Scientist: The target is a chorismate mutase domain-containing protein from Agaricomycetidae: MAGFLVALRIIGLVPTIQFANGTTCCSSLDEIRVQLDIVDTQLLQLLSTRASYVREATRSKATVSDVNVPSRNEQVIQGAVDNAPSVHLPQIVAKTVYEGIINSSAILEECIVIQKAYAGNHQPV

The starting design is a 66-residue minibinder: SSAGLTEEEKEELTAVIKLTEKQIRKTKKLLKKAEENGDSESYIQQIKQQIINFKEIKAELERRLQ

Folding the sequences together gives this model.
Amino acid sequence: MAGFLVALRIIGLVPTIQFANGTTCCSSLDEIRVQLDIVDTQLLQLLSTRASYVREATRSKATVSDVNVPSRNEQVIQGAVDNAPSVHLPQIVAKTVYEGIINSSAILEECIVIQKAYAGNHQPV
Amino acid sequence: SSAGLTEEEKEELTAVIKLTEKQIRKTKKLLKKAEENGDSESYIQQIKQQIINFKEIKAELERRLQ
Repeated sequence: MAGFLVALRIIGLVPTIQFANGTTCCSSLDEIRVQLDIVDTQLLQLLSTRASYVREATRSKATVSDVNVPSRNEQVIQGAVDNAPSVHLPQIVAKTVYEGIINSSAILEECIVIQKAYAGNHQPV
Repeated sequence: SSAGLTEEEKEELTAVIKLTEKQIRKTKKLLKKAEENGDSESYIQQIKQQIINFKEIKAELERRLQ
């Protein structure tokens, strides 16, 4: 722990964790785990919201070529990497996580296109 | 056409079949990783079922193309 925050507070506490905004929270591993559970719930909700927007965007796409936009995928990943320092996130973490998000979103989009073709590809025009 | 499919519809169906083949390959790789990682049996079974579903879809789409 760089700097002895314990000494500044005149309290013999366990080492504290530095947040992105320079604040600290926690005096025990149990307290940290509670906060991680809260954060993970919020992450899951955000991923659900993101998936909902991906589904909405894909509903308007009629063909396979409409969902294969590798340049957009690269832009989103690079944007997360470029913005990661502004929230004190290591760029390697941003890259790894967003690659997973984008790859799984592409799978979701492709599944929707396949299912639409299976359900309705036989209509006369 | 007597089959009821235009040439554009046949091209799109061919593209969807190719996409379904790609999804089968990706899902098989996911299965291998899940088994190597020791992921839950319920998760592994969901992946196996998805492979079955894609194979059934592919077969039906191929039938429509013929």

Where do they meet?

Colleague: Mainly along the target helix bearing Glu110, Cys111, Ile114, Ala117 and Tyr118, and at nearby Thr63 and Val64. Two binder helices cover this largely hydrophobic patch, with charged residues around its edges. All structures and outcomes here are computed predictions, not measurements.

Scientist: Each round mutates the best design so far, the incumbent. What do L13A and L19V do?

Colleague: The variant is predicted to bind far worse, with no reliable placement on the target. In the binder's first helix, Leu13 only grazes the target's Asn121, but Leu19 rests against Val64, Glu110 and Ile114. Shortening it may leave a gap, though the mutations aren't tested separately.

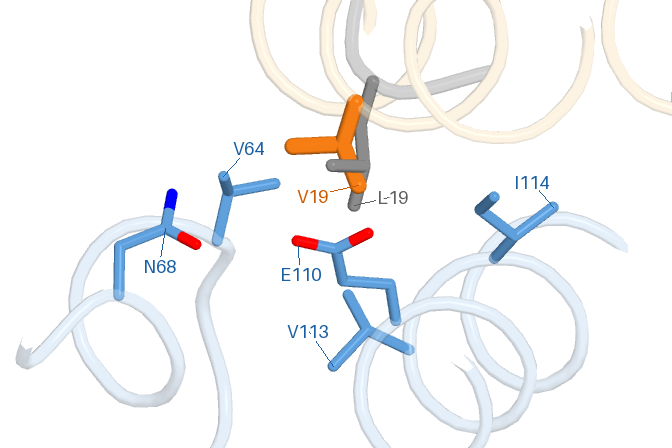
L19V laid onto the earlier pose near the target's Val64, Glu110 and Ile114, with old side chains gray, new ones orange and target residues blue. Here and below, any dashes link polar atoms that lie close in one sampled model; the text goes by what most predictions agree on, which may be fewer bonds.

Scientist: And E56I with I57M, in the second helix?

Colleague: That pair comes out ahead in the prediction and becomes the incumbent. Met57 keeps isoleucine's contacts with the target's Ile114 and Tyr118 and also reaches Gln115, while Ile56 brushes Tyr118. The binder's Thr20 and Leu61 gain contacts, and its Lys26 loses a salt bridge to Glu110. Broader nonpolar coverage plausibly outweighs that loss.

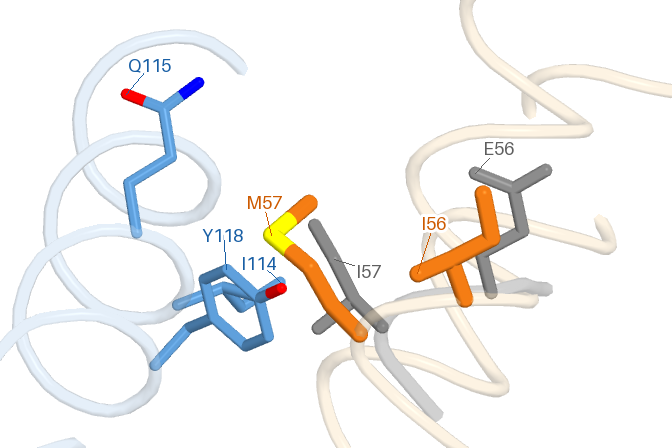
I57M and E56I beside the target's Ile114, Gln115 and Tyr118.

Scientist: What about V16L, Q23L and L61F together?

Colleague: They are predicted to stabilize the complex, and all are carried forward. Leu16 keeps valine's target partners, Val64, Ile114 and Ala117. Leu23 trades a hydrogen bond to Glu110 for nonpolar contact, and Phe61 spreads from Ala117 onto Ile114 and Tyr118. Although the binder's Thr20 loosens from Ile114, together they probably enclose that residue better.

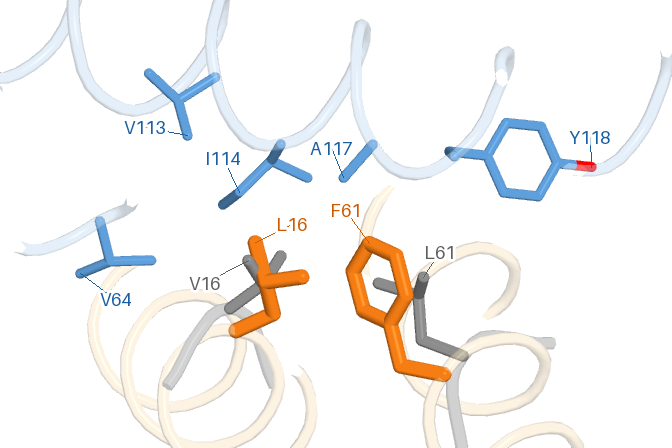
V16L and L61F near the target's Val64, Ile114, Ala117 and Tyr118.

Scientist: How do E12H, T20V and R64H fare?

Colleague: They fall far behind in the prediction, and no dependable complex emerges. In the incumbent, Glu12 hydrogen-bonds to the backbone of the target's Val64, and Arg64 to that of Ala117 and Tyr118, while Thr20 hardly reaches Ile114. Histidines may be unable to reproduce those bonds, but any of the mutations could be responsible.

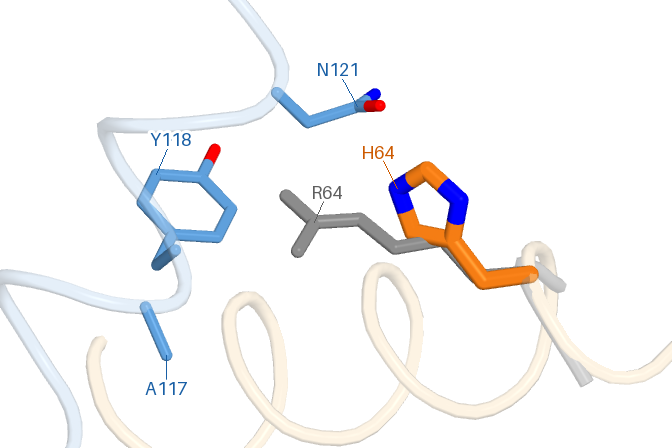
R64H laid onto the earlier pose by the target's Ala117, Tyr118 and Asn121.

Scientist: Suppose the mutations are L19F and R64K?

Colleague: Predicted binding is much worse, and the binder's position becomes uncertain. A phenylalanine may crowd the space Leu19 fills among the target's Val64, Glu110 and Ile114. Lysine keeps the charge of the binder's Arg64 but lacks its forked hydrogen-bonding tip.

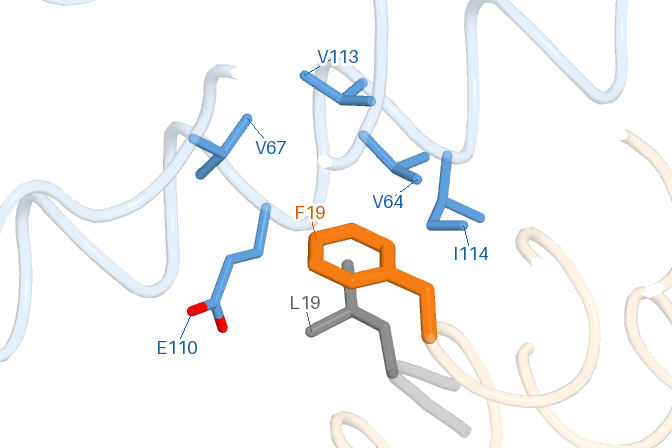
L19F near the target's Val64, Glu110 and Ile114.

Scientist: What happens with L23Q, F54A and E60D?

Colleague: They are predicted to destabilize the complex severely, leaving no trustworthy arrangement. In the incumbent, Leu23 lies against the target's Glu110 and Ile114, Phe54 against Cys111, and Glu60 against Tyr118. Each replacement is more polar or shorter, so the losses may add up.

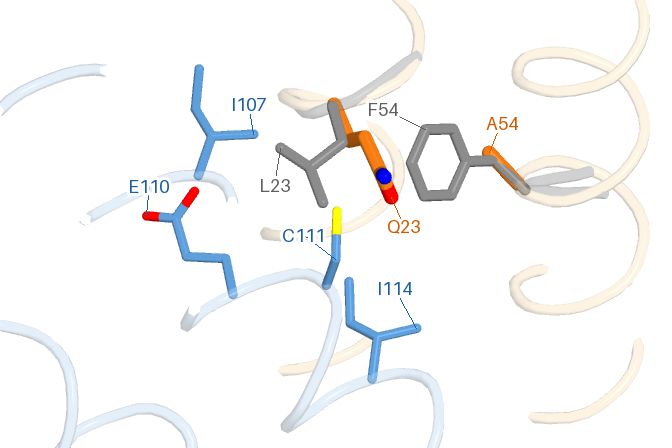
L23Q and F54A laid onto the earlier pose by the target's Glu110, Cys111 and Ile114.

Scientist: And R63D with R64Q?

Colleague: This variant is predicted to bind worse. Binder position 63 stays off the target either way. Gln64 hydrogen-bonds to the target's Asn121, giving up arginine's bonds to the Ala117 and Tyr118 backbone. That looks like a poor trade, even with the binder's Leu23 now touching Cys111.

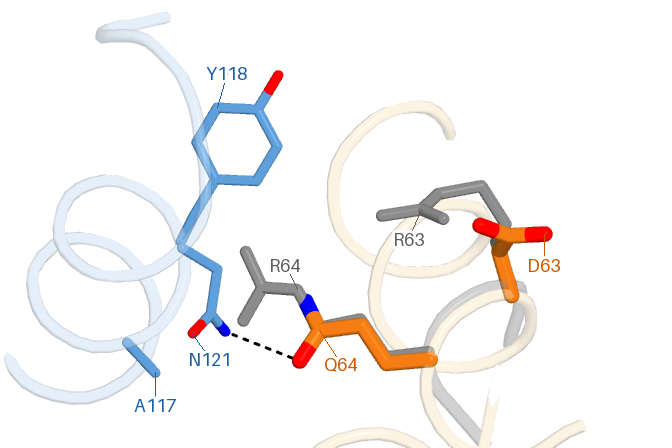
R64Q and R63D with the target's Ala117, Tyr118 and Asn121.

Scientist: What does Q50S do alone?

Colleague: It comes out about level in the prediction, so the incumbent stays. Neither side chain at this second-helix position has a lasting target contact.

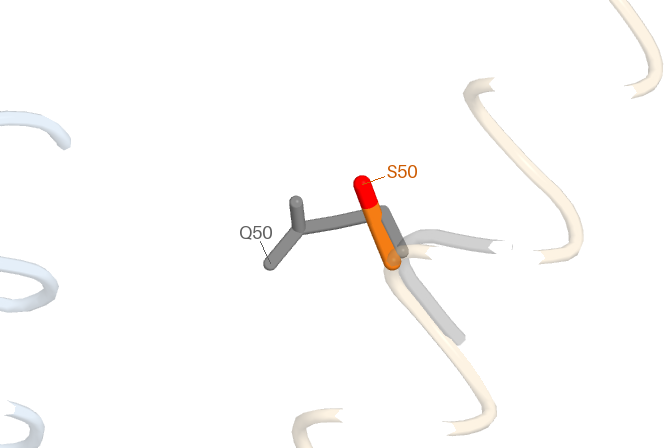
Q50S, with no target residue close enough to draw.

Scientist: How about A15R and E60A?

Colleague: The pair comes out behind in the prediction. Binder position 15 still meets the target's Val64, position 60 still meets Tyr118, and Leu23 adds Cys111. Yet the binder's unchanged Arg64 loses its backbone hydrogen bonds. Perhaps Glu60, one helical turn away, holds it in place, or the bulky Arg15 shifts the binder.

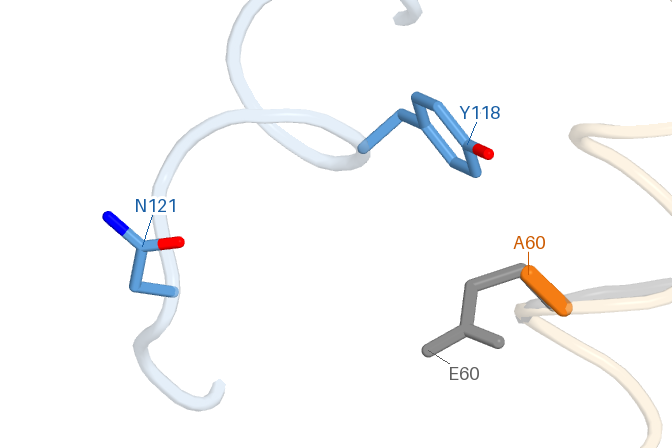
E60A near the target's Tyr118 and Asn121.

Scientist: What comes of M57A with F61D?

Colleague: A large predicted destabilization, with no credible docking. Between them, the binder's Met57 and Phe61 cover the target's Ile114, Gln115, Ala117 and Tyr118. Alanine removes bulk and aspartate puts a charge against nonpolar surface, both likely costly.

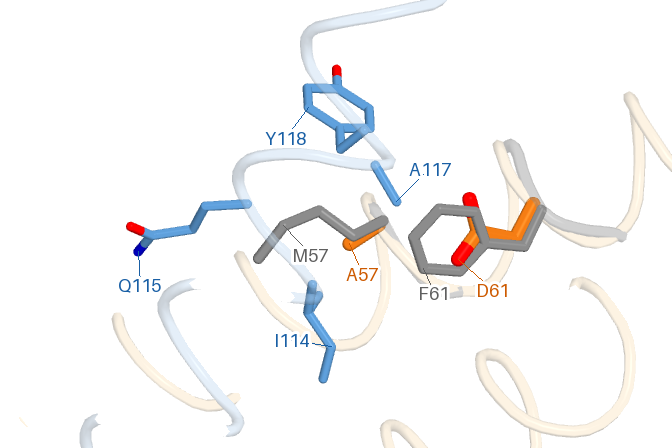
M57A and F61D laid onto the earlier pose by the target's Ile114, Gln115, Ala117 and Tyr118.

Scientist: And K26V by itself?

Colleague: It is predicted to bind better and becomes the incumbent. Lys26, in the first helix, has already lost its salt bridge and only skims the target's Ile107, as valine does. The binder's Leu23 gains Cys111, but that also happens in losing variants, so the contacts don't really explain the improvement.

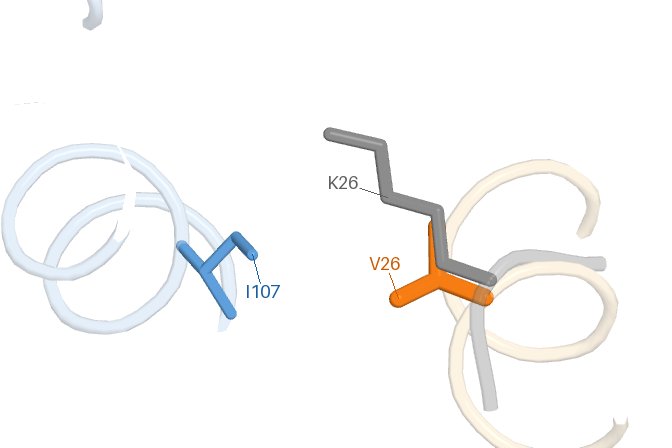
K26V next to the target's Ile107.

Scientist: What about L23R and I56Y?

Colleague: Predicted binding is essentially unchanged, and neither is kept. Arg23 gives up the target's Cys111 and Ile114 but reaches Ile107 and forms a salt bridge with Glu110. Tyr56 touches Tyr118 more lightly than isoleucine does. The new charge pairing may offset the lost packing.

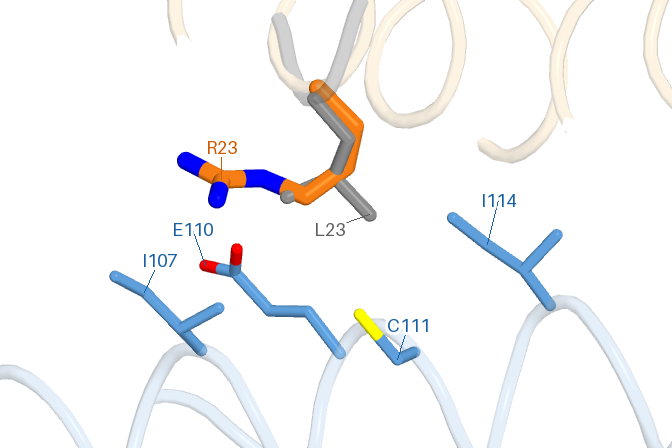
L23R among the target's Ile107, Glu110, Cys111 and Ile114.

Scientist: And A15R with F61Y?

Colleague: That design lands far behind in the prediction, without a convincing bound structure. Tyrosine adds a hydroxyl where the binder's Phe61 nestles against the target's Ile114, Ala117 and Tyr118, possibly burying it without a partner. Arg15, beside the target's Val64, also appears in an earlier setback, so it may share the blame.

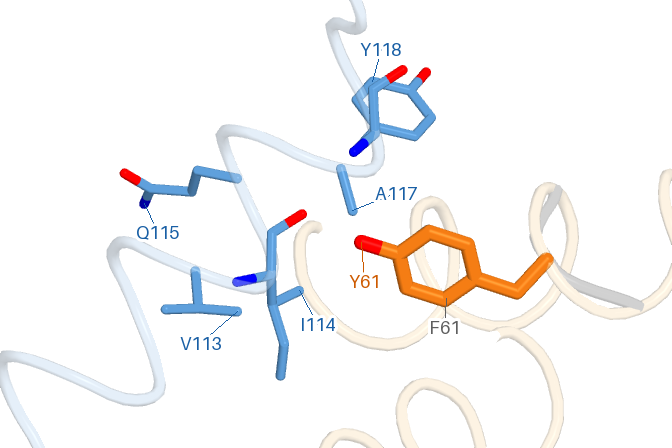
F61Y laid onto the earlier pose by the target's Ile114, Ala117 and Tyr118.

Scientist: How do A3E and T27F turn out?

Colleague: They are predicted to stabilize the complex, giving a new incumbent. Binder position 3, in a loop, stays clear of the target. Phe27 reaches the target's Ile107, which threonine does not. Extending the first helix's hydrophobic face is the likelier cause, though it isn't isolated.

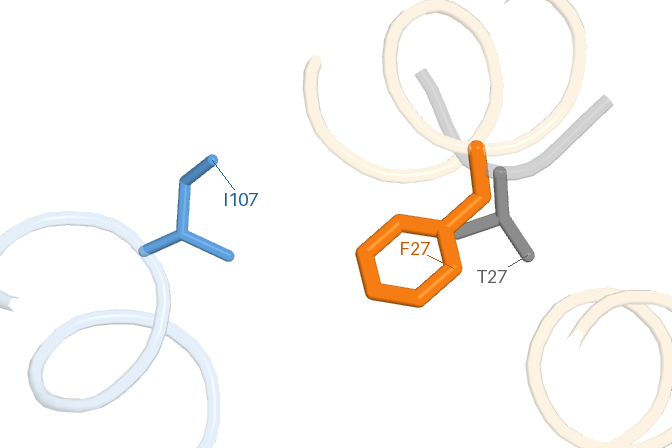
T27F beside the target's Ile107.

Scientist: What about S1N with E62Q?

Colleague: They are predicted to leave stability about the same, and the incumbent stands. Neither the binder's first residue nor position 62, in its second helix, engages the target before or after.

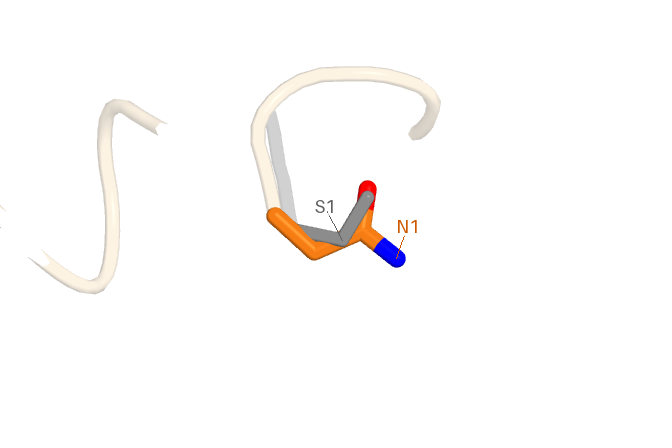
S1N, with no target residue near enough to show.

Scientist: And S1N with F54N and Q66A?

Colleague: A near tie in the prediction, so none is adopted. Both binder ends remain free. Phe54 lies on the target's Cys111 and Ile114, whereas asparagine just grazes Ile114. The binder's Thr20 closes onto Ile114 and may compensate, so the ring seems dispensable here.

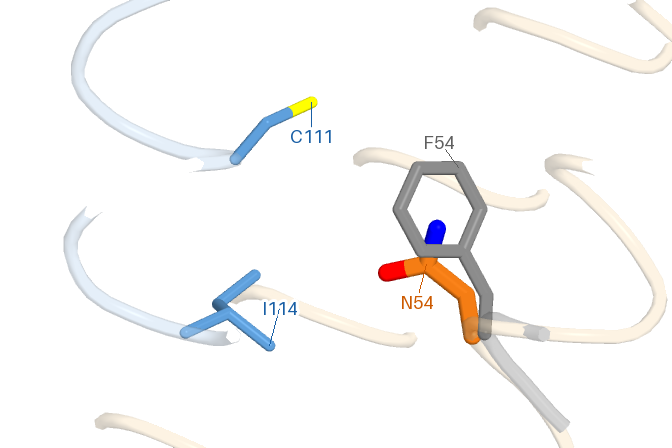
F54N near the target's Cys111 and Ile114.

Scientist: What if S1N comes with K29A and K48R?

Colleague: The variant is predicted to bind about as well, and the incumbent remains. The binder's Asn1 now brushes the target's Gln123, but positions 29 and 48, one in each helix, stay out of the interface.

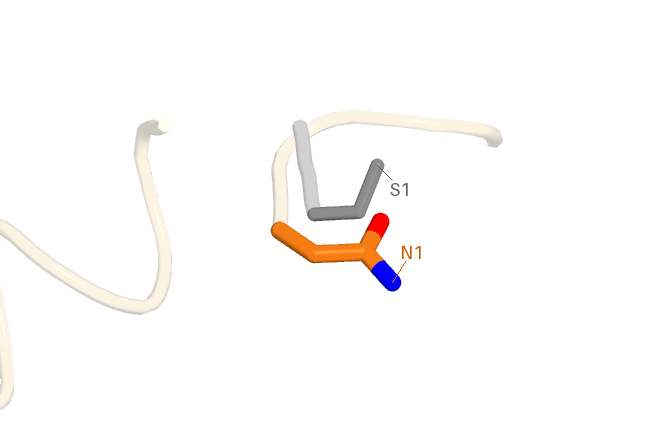
S1N, without any target residue in drawing range.

Scientist: How about T20V, L23R and Y43L?

Colleague: This set is predicted to bind far worse. Val20 presses more closely on the target's Ile114, and binder position 43 stays remote. Arg23 pairs with Glu110 but gives up leucine's packing, while the binder's Lys22 loses its own bridge to Glu110. The two may compete, but Arg23 is tolerated earlier, so the other mutations may matter. T20V has now featured in two large drops.

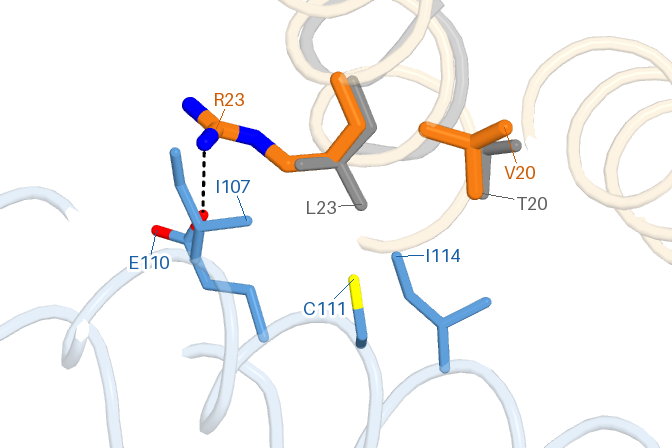
L23R and T20V near the target's Glu110, Cys111 and Ile114.

Scientist: And Q50G with R64H?

Colleague: They come out behind in the prediction. Gly50 loses a faint touch on the target's Gln115 and may weaken the binder's helix. His64 bonds to the backbone of Asn121 instead of Ala117 and Tyr118, and the binder's Phe27 leaves Ile107. Every replacement of Arg64 accompanies a decline, though never as a lone mutation.

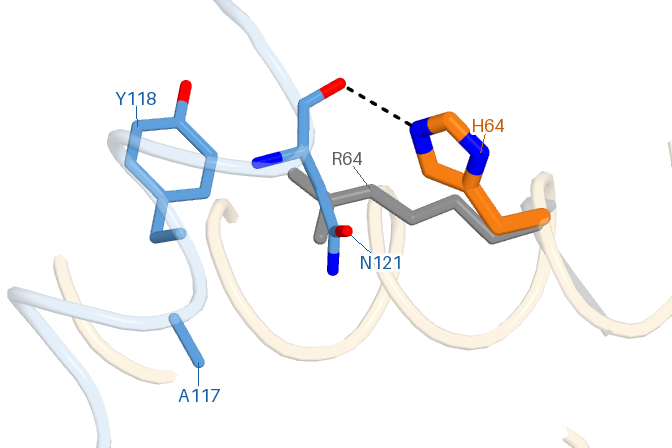
R64H with the target's Ala117, Tyr118 and Asn121.

Scientist: Which design is best overall?

Colleague: The one carrying A3E, V16L, Q23L, K26V, T27F, E56I, I57M and L61F. It is predicted to bind far better than the start, with a confidently modelled interface: SSEGLTEEEKEELTALIKLTEKLIRVFKKLLKKAEENGDSESYIQQIKQQIINFKIMKAEFERRLQ

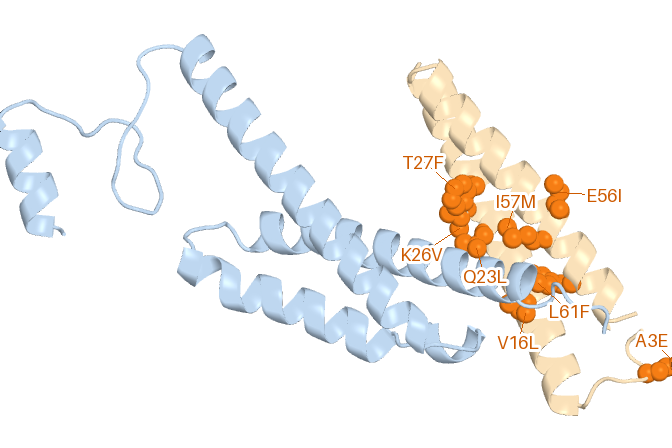
The final complex, with the target pale blue, the binder pale orange and side chains that differ from the start as orange spheres.

Scientist: So what does this target want from a binder?

Colleague: The predictions favor hydrophobic enclosure of the target's Ile114 and its neighbors, by leucines at binder positions 16, 19 and 23, methionine at 57 and phenylalanine at 61. Phe27 extends that surface to the target's Ile107, and Ile56 to Tyr118, while uncharged valine beats lysine at 26.

At the edges, they favor keeping the binder's Glu12 bonded to the target's Val64 backbone, Lys22 paired with Glu110, and Arg64 bonded to the Ala117 and Tyr118 backbone, with Glu60 beside it.

Judging from combined mutations, they disfavor resizing the binder's Leu19, shrinking Met57, adding polarity at 61, putting arginine at 15 or valine at 20, and replacing Arg64. Position 54 and the chain ends look more forgiving.